The target was acyl carrier protein from Cellulomonas.

Target sequence: MTAQDVTRHGPGTGPEEIRAVVLRYLARYVDDVAVLDRERLISDGWLDSLAAIGLVAHLERSFGLEVGDEDLELTNFDSLDAVTALVVRKLAG

Starting nanobody sequence, numbered sequentially like the target: QVQLVESGGGLVQAEGSLRLSCLVSGDTISSHVVGWYRQAPGKQREFVARINLKDRTDYADSVRGRFTISKDNSKKTLYLQMGSLQPEDTAVYYCRLNSGDLYWGQGTQVTVSS

The predicted pose of the binder on its target:
Amino acid sequence: MTAQDVTRHGPGTGPEEIRAVVLRYLARYVDDVAVLDRERLISDGWLDSLAAIGLVAHLERSFGLEVGDEDLELTNFDSLDAVTALVVRKLAG
Amino acid sequence: QVQLVESGGGLVQAEGSLRLSCLVSGDTISSHVVGWYRQAPGKQREFVARINLKDRTDYADSVRGRFTISKDNSKKTLYLQMGSLQPEDTAVYYCRLNSGDLYWGQGTQVTVSS
Repeated sequence: MTAQDVTRHGPGTGPEEIRAVVLRYLARYVDDVAVLDRERLISDGWLDSLAAIGLVAHLERSFGLEVGDEDLELTNFDSLDAVTALVVRKLAG
Repeated sequence: QVQLVESGGGLVQAEGSLRLSCLVSGDTISSHVVGWYRQAPGKQREFVARINLKDRTDYADSVRGRFTISKDNSKKTLYLQMGSLQPEDTAVYYCRLNSGDLYWGQGTQVTVSS
């Protein structure tokens, strides 16, 4: 079972690739990887509400998903890891 | 179209001061992370200073205490006050605006002579 877990996810939509897409978008707003790893994106002043709306639109287009009102909580968007986890969850259904 | 135009560079003696300006057109600066970077001959472009959306300022260790970044949102202008200049501060200085896309100015030369 464990030897086959990698093949179940397939290339192109694994968590690492989702993280990379999210990172490329967020890097346009913050060019310091240490900021993306340690700081709160919205709470600490790296993204405003308009940039966050743009991020949602980007995720919907990039992954073919829909971000509903229930997903629009600060904790889902306040770090690279949180955004990545949201996308993983939405793609899983 | 977003454009950034730096000015205020020049030749200055060591321990001198310069003030750089960056005029932004085509967007505001109040809702973006804005900053200054520099590139010395033969080196990679490096971070100097930035202001984020909560007006937090960050500086590279090599300039902390000597340089001050500021902005005037109504004039769409970013500033870098450079004091106690040393020859190692010699570089082309670029302003940058991050609006989701990265916008750079063409740069202004600062040369510090001993």

All structures were computed, and every shift in binding reflects a model's judgment of the interface rather than a measurement.

The first design made N98S and G100Y in the nanobody's CDR3. N98 had rested on the target's Y29 and hydrogen-bonded to the backbone of R28 and Y29, while the G100 backbone bonded to R28. The changes left predicted affinity about the same. S98 still lay against Y29, but the hydrogen bonds from both positions were gone. Binder R96 lost its salt bridge to target D31, and binder R56 gained one to target D44, so gains may have offset losses. The starting sequence remained the template, the best design so far.

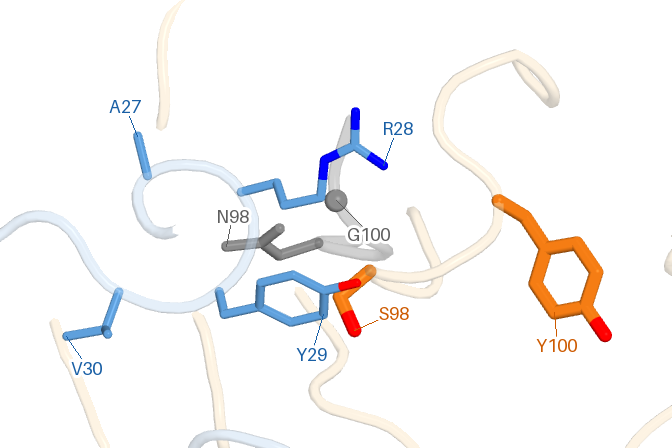
N98S and G100Y beside target A27 to V30, with old side chains gray, new ones orange and target residues blue. The close-ups each come from a single predicted structure, whose polar contacts are dashed; the text counts only contacts that most of the models share.

The next design combined S31I in CDR1 with S99G in CDR3, where the serines had only grazed the target's D48 and Y29, respectively. Against the template, the predicted advantage went to the variant. Both new residues still made only light contact, but binder R50 now packed against target D32, and binder R56 against target W46. Glycine may have let CDR3 settle more easily, though the contacts did not clearly explain the gain. Both changes entered the template.

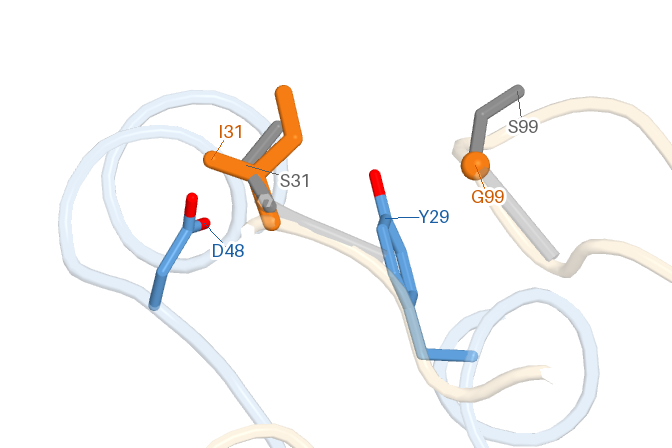
S31I and S99G with target D48 and Y29.

N52M and R56I were tried in CDR2. N52 had hydrogen-bonded to the target's D44 backbone and lain against G45 and W46, while R56 paired with E39 and leaned on W46. With these changes in place, the binder was predicted to bind far worse. The model could not place it reliably. Methionine and isoleucine could replace neither the hydrogen bond nor the salt bridge, which probably mattered at this acidic edge of the site.

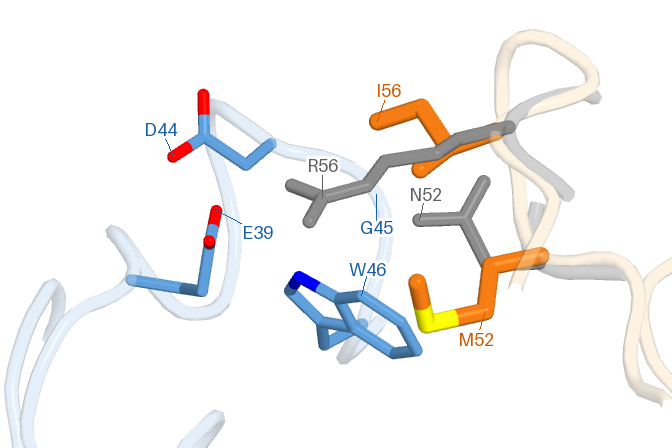
N52M and R56I laid onto the template's pose, near target E39, D44, G45 and W46.

Another design made N98A and G99F in CDR3. N98 had packed against the target's R28 and Y29 and bonded to the Y29 backbone, while G99 brushed both residues. The pair seemed to diminish predicted affinity sharply, and no dependable binding mode emerged. A phenyl ring may have crowded the loop against the target, although its effect could not be separated from alanine's.

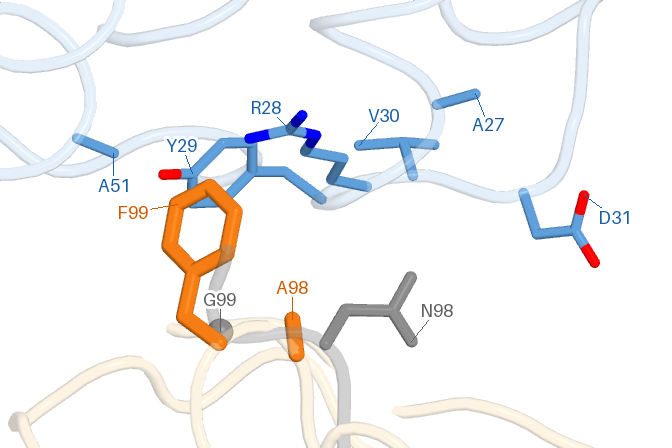
N98A and G99F laid onto the template's pose, beside target A27 to D31.

L53Q came with R56Y in CDR2. L53 had made a backbone-to-backbone hydrogen bond with the target's G45 and nestled against G45, L47 and D48, and R56 had contacted E39 and W46. The variant was expected to bind far more weakly than the template, and its position on the target was uncertain. Glutamine put a polar group where leucine had met the greasy L47, and tyrosine offered E39 no positive charge. Either could have been costly.

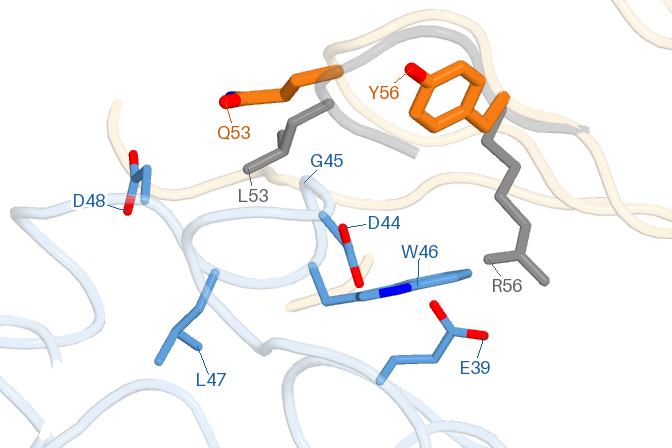
L53Q and R56Y laid onto the template's pose, with target E39 and D44 to D48.

N98G and G100E again changed CDR3, where N98 held the target's Y29 backbone and G100 lay loosely beside R28 and Y29. Together they raised predicted affinity. G98 itself touched little, but the backbone of E100 bonded to R28 and Y29, and that of G99 to R28. Binder R96 also reached the target's A27 backbone, and binder Y37 packed against target D31. Removing the side chain at 98 plausibly let the loop approach closely enough to bind through its main chain. This design became the template.

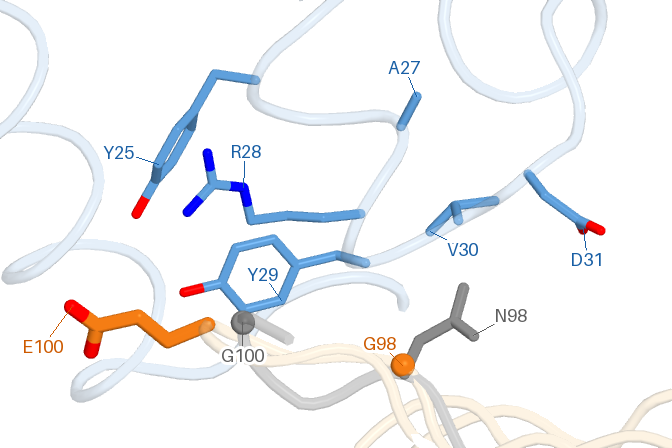
N98G and G100E near target Y25 and A27 to D31.

D58Y in CDR2 was paired with G99T. D58 had scarcely reached the target's W46, and G99 had bonded backbone to backbone with R28. The prediction favored the template by a wide margin. Y58 did pack on W46, and T99 kept the backbone bond. However, binder R56 left W46 and gained a salt bridge to target D44, while binder R96 lost target A27. Tyrosine may have displaced R56, or branched threonine may have strained CDR3.

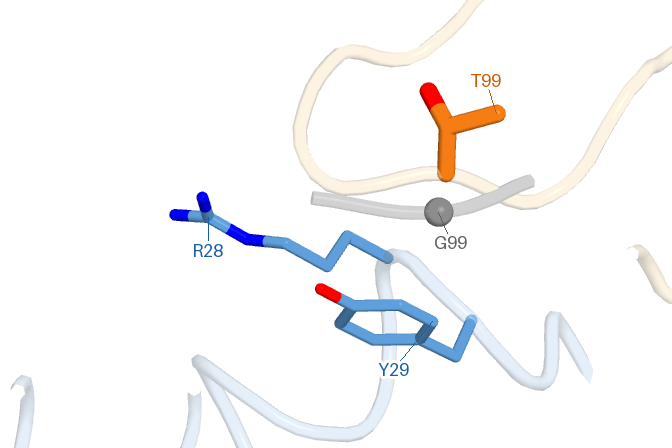
G99T beside target R28 and Y29.

K54S and R56G followed in CDR2. K54 had lain along the target's S43, D44 and G45, and R56 had paired with E39 while touching W46. With both in place, modelled binding was far worse. S54 only skimmed the surface, and G56 made no lasting contact. Binder Y37 and R50 also lost contacts with target D31, and binder E100 lost its bond to target Y29. Removing two long, positive side chains from an acidic patch probably loosened the whole interface.

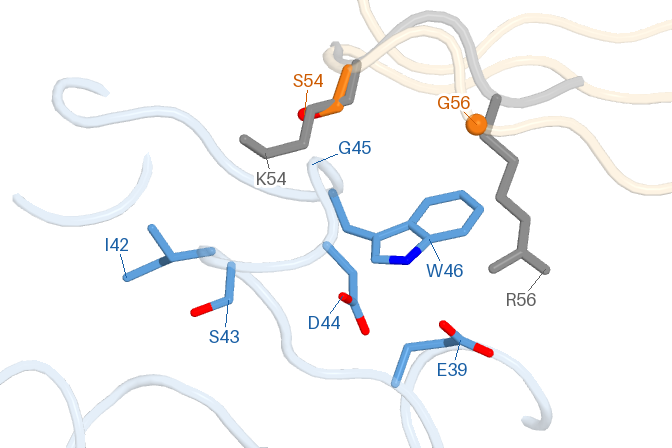
K54S and R56G with target E39 and I42 to W46.

The next design made L53I and D58L in CDR2. L53 had sat against the target's G45, L47 and D48, while D58 lay at the fringe of W46. The changes appeared to cut predicted affinity severely, leaving no trustworthy placement. Isoleucine branches closer to the backbone than leucine and might have disturbed the main-chain bond to G45, but D58L could equally have been responsible.

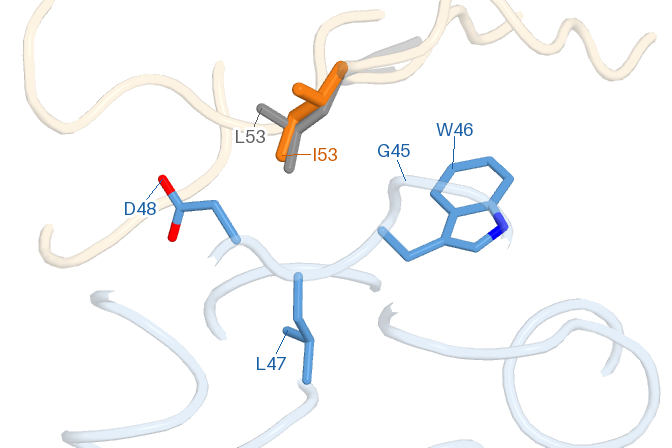
L53I beside target G45 to D48.

V33I in CDR1 was combined with G99D. V33 had packed on the target's W46, and G99 had bonded to the R28 backbone. The variant was computed to bind much more weakly than the template. I33 still met W46, but D99 lost the backbone bond. Binder R96 and E100 lost their bonds to target A27 and Y29, and binder R56 came off W46. Although aspartate might seem suited to nearby R28, the losses suggested that close backbone approach mattered more, with V33I possibly contributing.

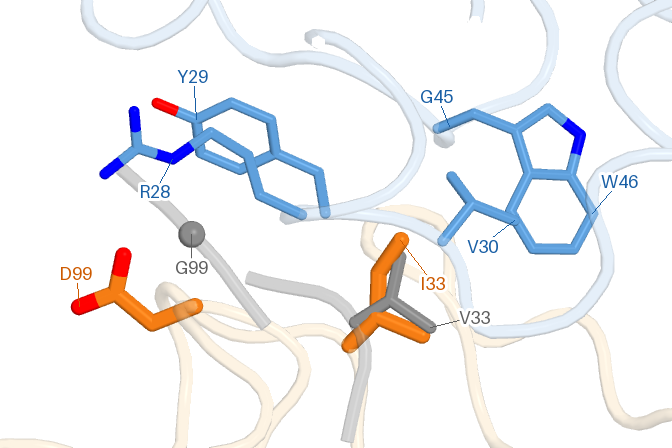
V33I and G99D with target R28 to V30, G45 and W46.

R56K and E100G came next. R56 had contacted the target's E39 and W46, and the E100 backbone had bonded to R28 and Y29. These changes increased predicted affinity. K56 kept the E39 salt bridge without touching W46, and G100 merely brushed A27. Binder V33 gained packing on target V30 and binder N52 a bond to the target's G45 backbone, although binder R50 let go of target D32 and binder K54 of target D44. Lysine preserved the charge, and the binder seemed to reseat slightly. Both changes were carried forward, returning position 100 to its original glycine.

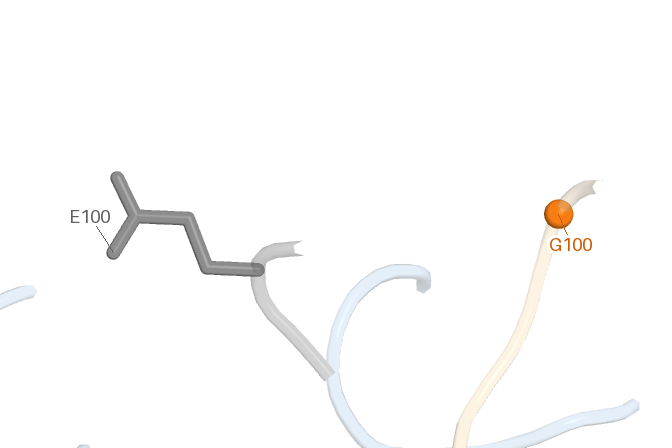
E100G, with the old binder laid onto the new pose and no target residue close enough to be drawn.

H32Y in CDR1 was tried with G99F. H32 had packed on the target's Y29, and G99 now bonded to the backbones of both A27 and R28. The template held a large predicted advantage, and the variant found no convincing pose. Two larger rings near Y29 probably left too little room. G99F had now appeared in two designs with this result, though never alone.

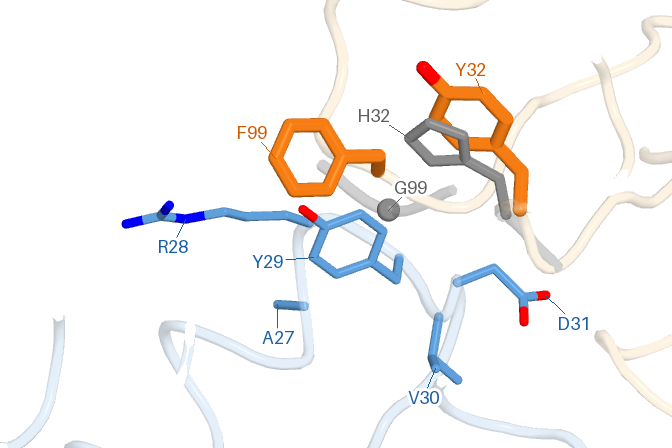
H32Y and G99F laid onto the template's pose, beside target A27 to D31.

Another design made H32N and, in CDR2, R50Y. H32 had rested on the target's Y29, while R50 formed a salt bridge with D31 and packed against D31 and W46. So changed, the binder was expected to bind far worse, and the model could not settle on a complex. Arginine can both pair with a carboxylate and lie against tryptophan, whereas tyrosine lacks the charge. Losing the ring at 32 may have added to the cost.

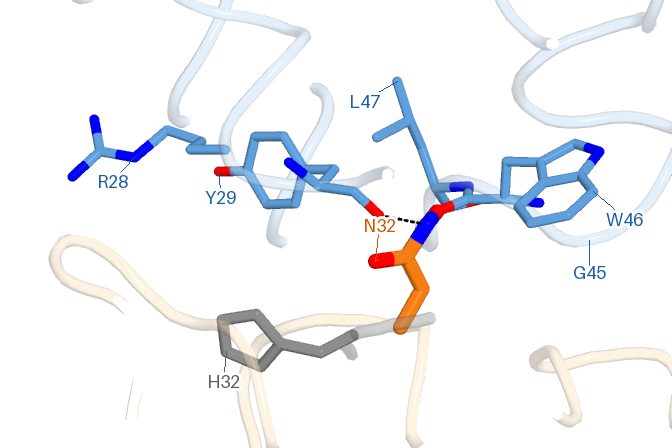
H32N with target R28, Y29 and G45 to L47.

R96Q and G100K moved a positive charge along CDR3. R96 had packed on the target's D31 and bonded to its backbone, while G100 hardly touched A27. The pair seemed to reduce modelled affinity greatly. Neither new residue made more than glancing contact. Binder Y37 and R50 lost their bonds to target D31, R50 switched to target D32, and binder D58 ended up near that like-charged residue. R96 had probably helped organize the contacts around D31, and lysine near the target's positive R28 was an unlikely substitute.

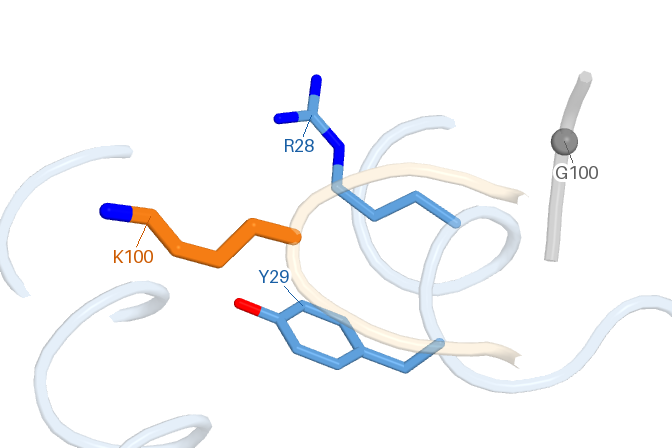
G100K near target R28 and Y29, with the old binder laid onto the new pose.

N52T was paired with G99R. N52 had bonded to the target's backbone at D44 and G45, and G99 at A27 and R28. The variant was predicted to bind far more weakly than the template. The binder shifted, T52 kept the bond to D44 but not G45, and R99 lost both backbone bonds. Threonine's shorter reach and an arginine crowded beside the target's R28 were both plausible causes.

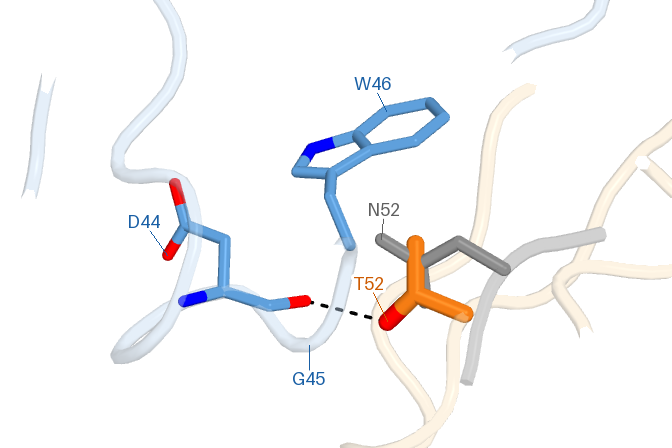
N52T beside target D44, G45 and W46.

L53T and K54H changed neighbors in CDR2. L53 had covered the target's G45, L47 and D48, while K54 packed on S43 and G45 and bonded to the S43 backbone. They lowered predicted affinity steeply, and no reliable pose was found. Threonine offered less nonpolar surface than leucine, and histidine lacked lysine's reach and dependable charge, so either may have loosened the loop's grip.

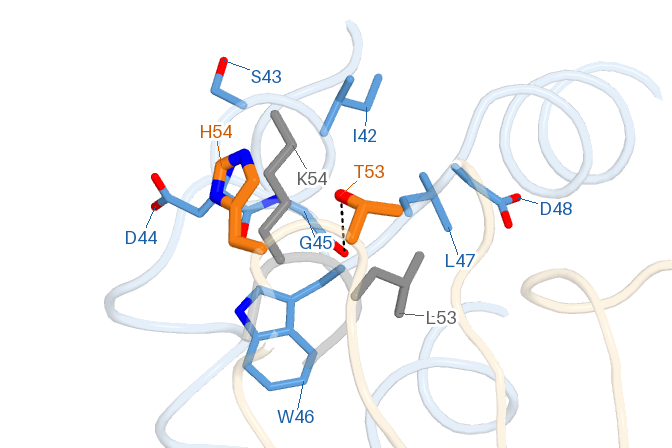
L53T and K54H along target I42 to D48.

I31T and G98N were then made together. I31 had packed on the target's D48, and G98 had lightly skirted A27 through D31. The predicted advantage lay with the template. T31 still met D48, N98 regained its bond to the Y29 backbone, and binder R50 and R96 gained salt bridges to target D32 and D31. Yet binder H32 and V33 lost their packing on target Y29 and V30. Asparagine may have held CDR1 away from the target, although I31T could have shared the blame.

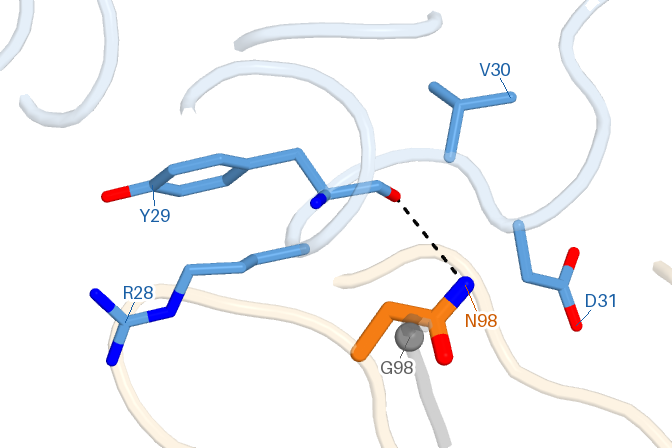
G98N beside target R28 to D31.

H32Q and R50N replaced the ring that lay on the target's Y29 and the arginine that spanned D31 and W46. With them in place, the binder was computed to bind far worse, and its placement was uncertain. Asparagine was probably too short to span those residues and had no charge for D31, while glutamine lacked a ring to lay on Y29.

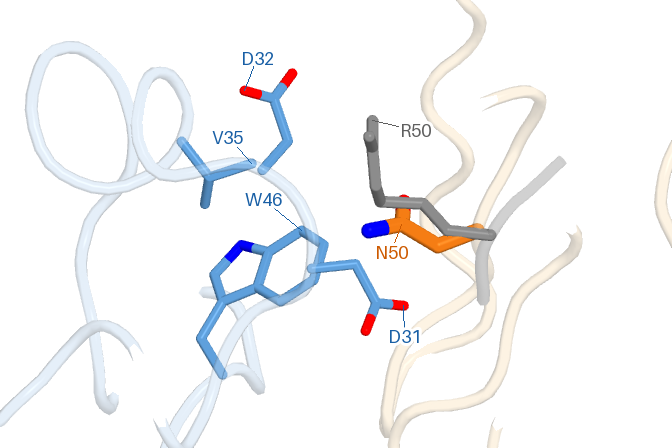
R50N with target D31, D32, V35 and W46.

The best design overall was the one produced by R56K and E100G. It differed from the start by S31I, R56K, N98G and S99G, and had a confidently modelled interface and far better predicted binding.

Its sequence was: QVQLVESGGGLVQAEGSLRLSCLVSGDTISIHVVGWYRQAPGKQREFVARINLKDKTDYADSVRGRFTISKDNSKKTLYLQMGSLQPEDTAVYYCRLGGGDLYWGQGTQVTVSS

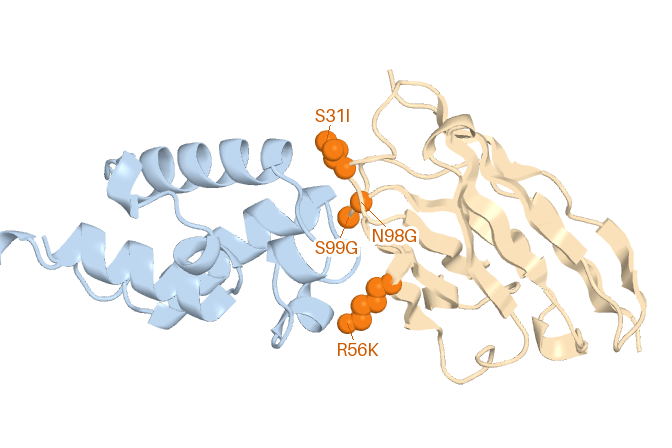
The whole final complex, with the target pale blue, the binder pale orange and side chains differing from the start as orange spheres.

The predictions favored a binder that gripped two stretches of this target, largely through their backbones, though changes always came in pairs and single-position preferences remain inferences. Along target A27 to V30, they favored glycines at binder 98 and 99, with H32 and V33 packing alongside. Along target S43 to D48, they favored hydrogen bonding from N52, a leucine at 53, a long, positive K54 and light packing from I31. Target D31 was best met by binder Y37, R50 and R96, target W46 by binder V33, R50 and N52, and target E39 by lysine or arginine at 56. The predictions argued against bulky, branched or charged residues at 99, larger nonpolar residues at 58, and removing positive charge from 50, 54, 56 or 96.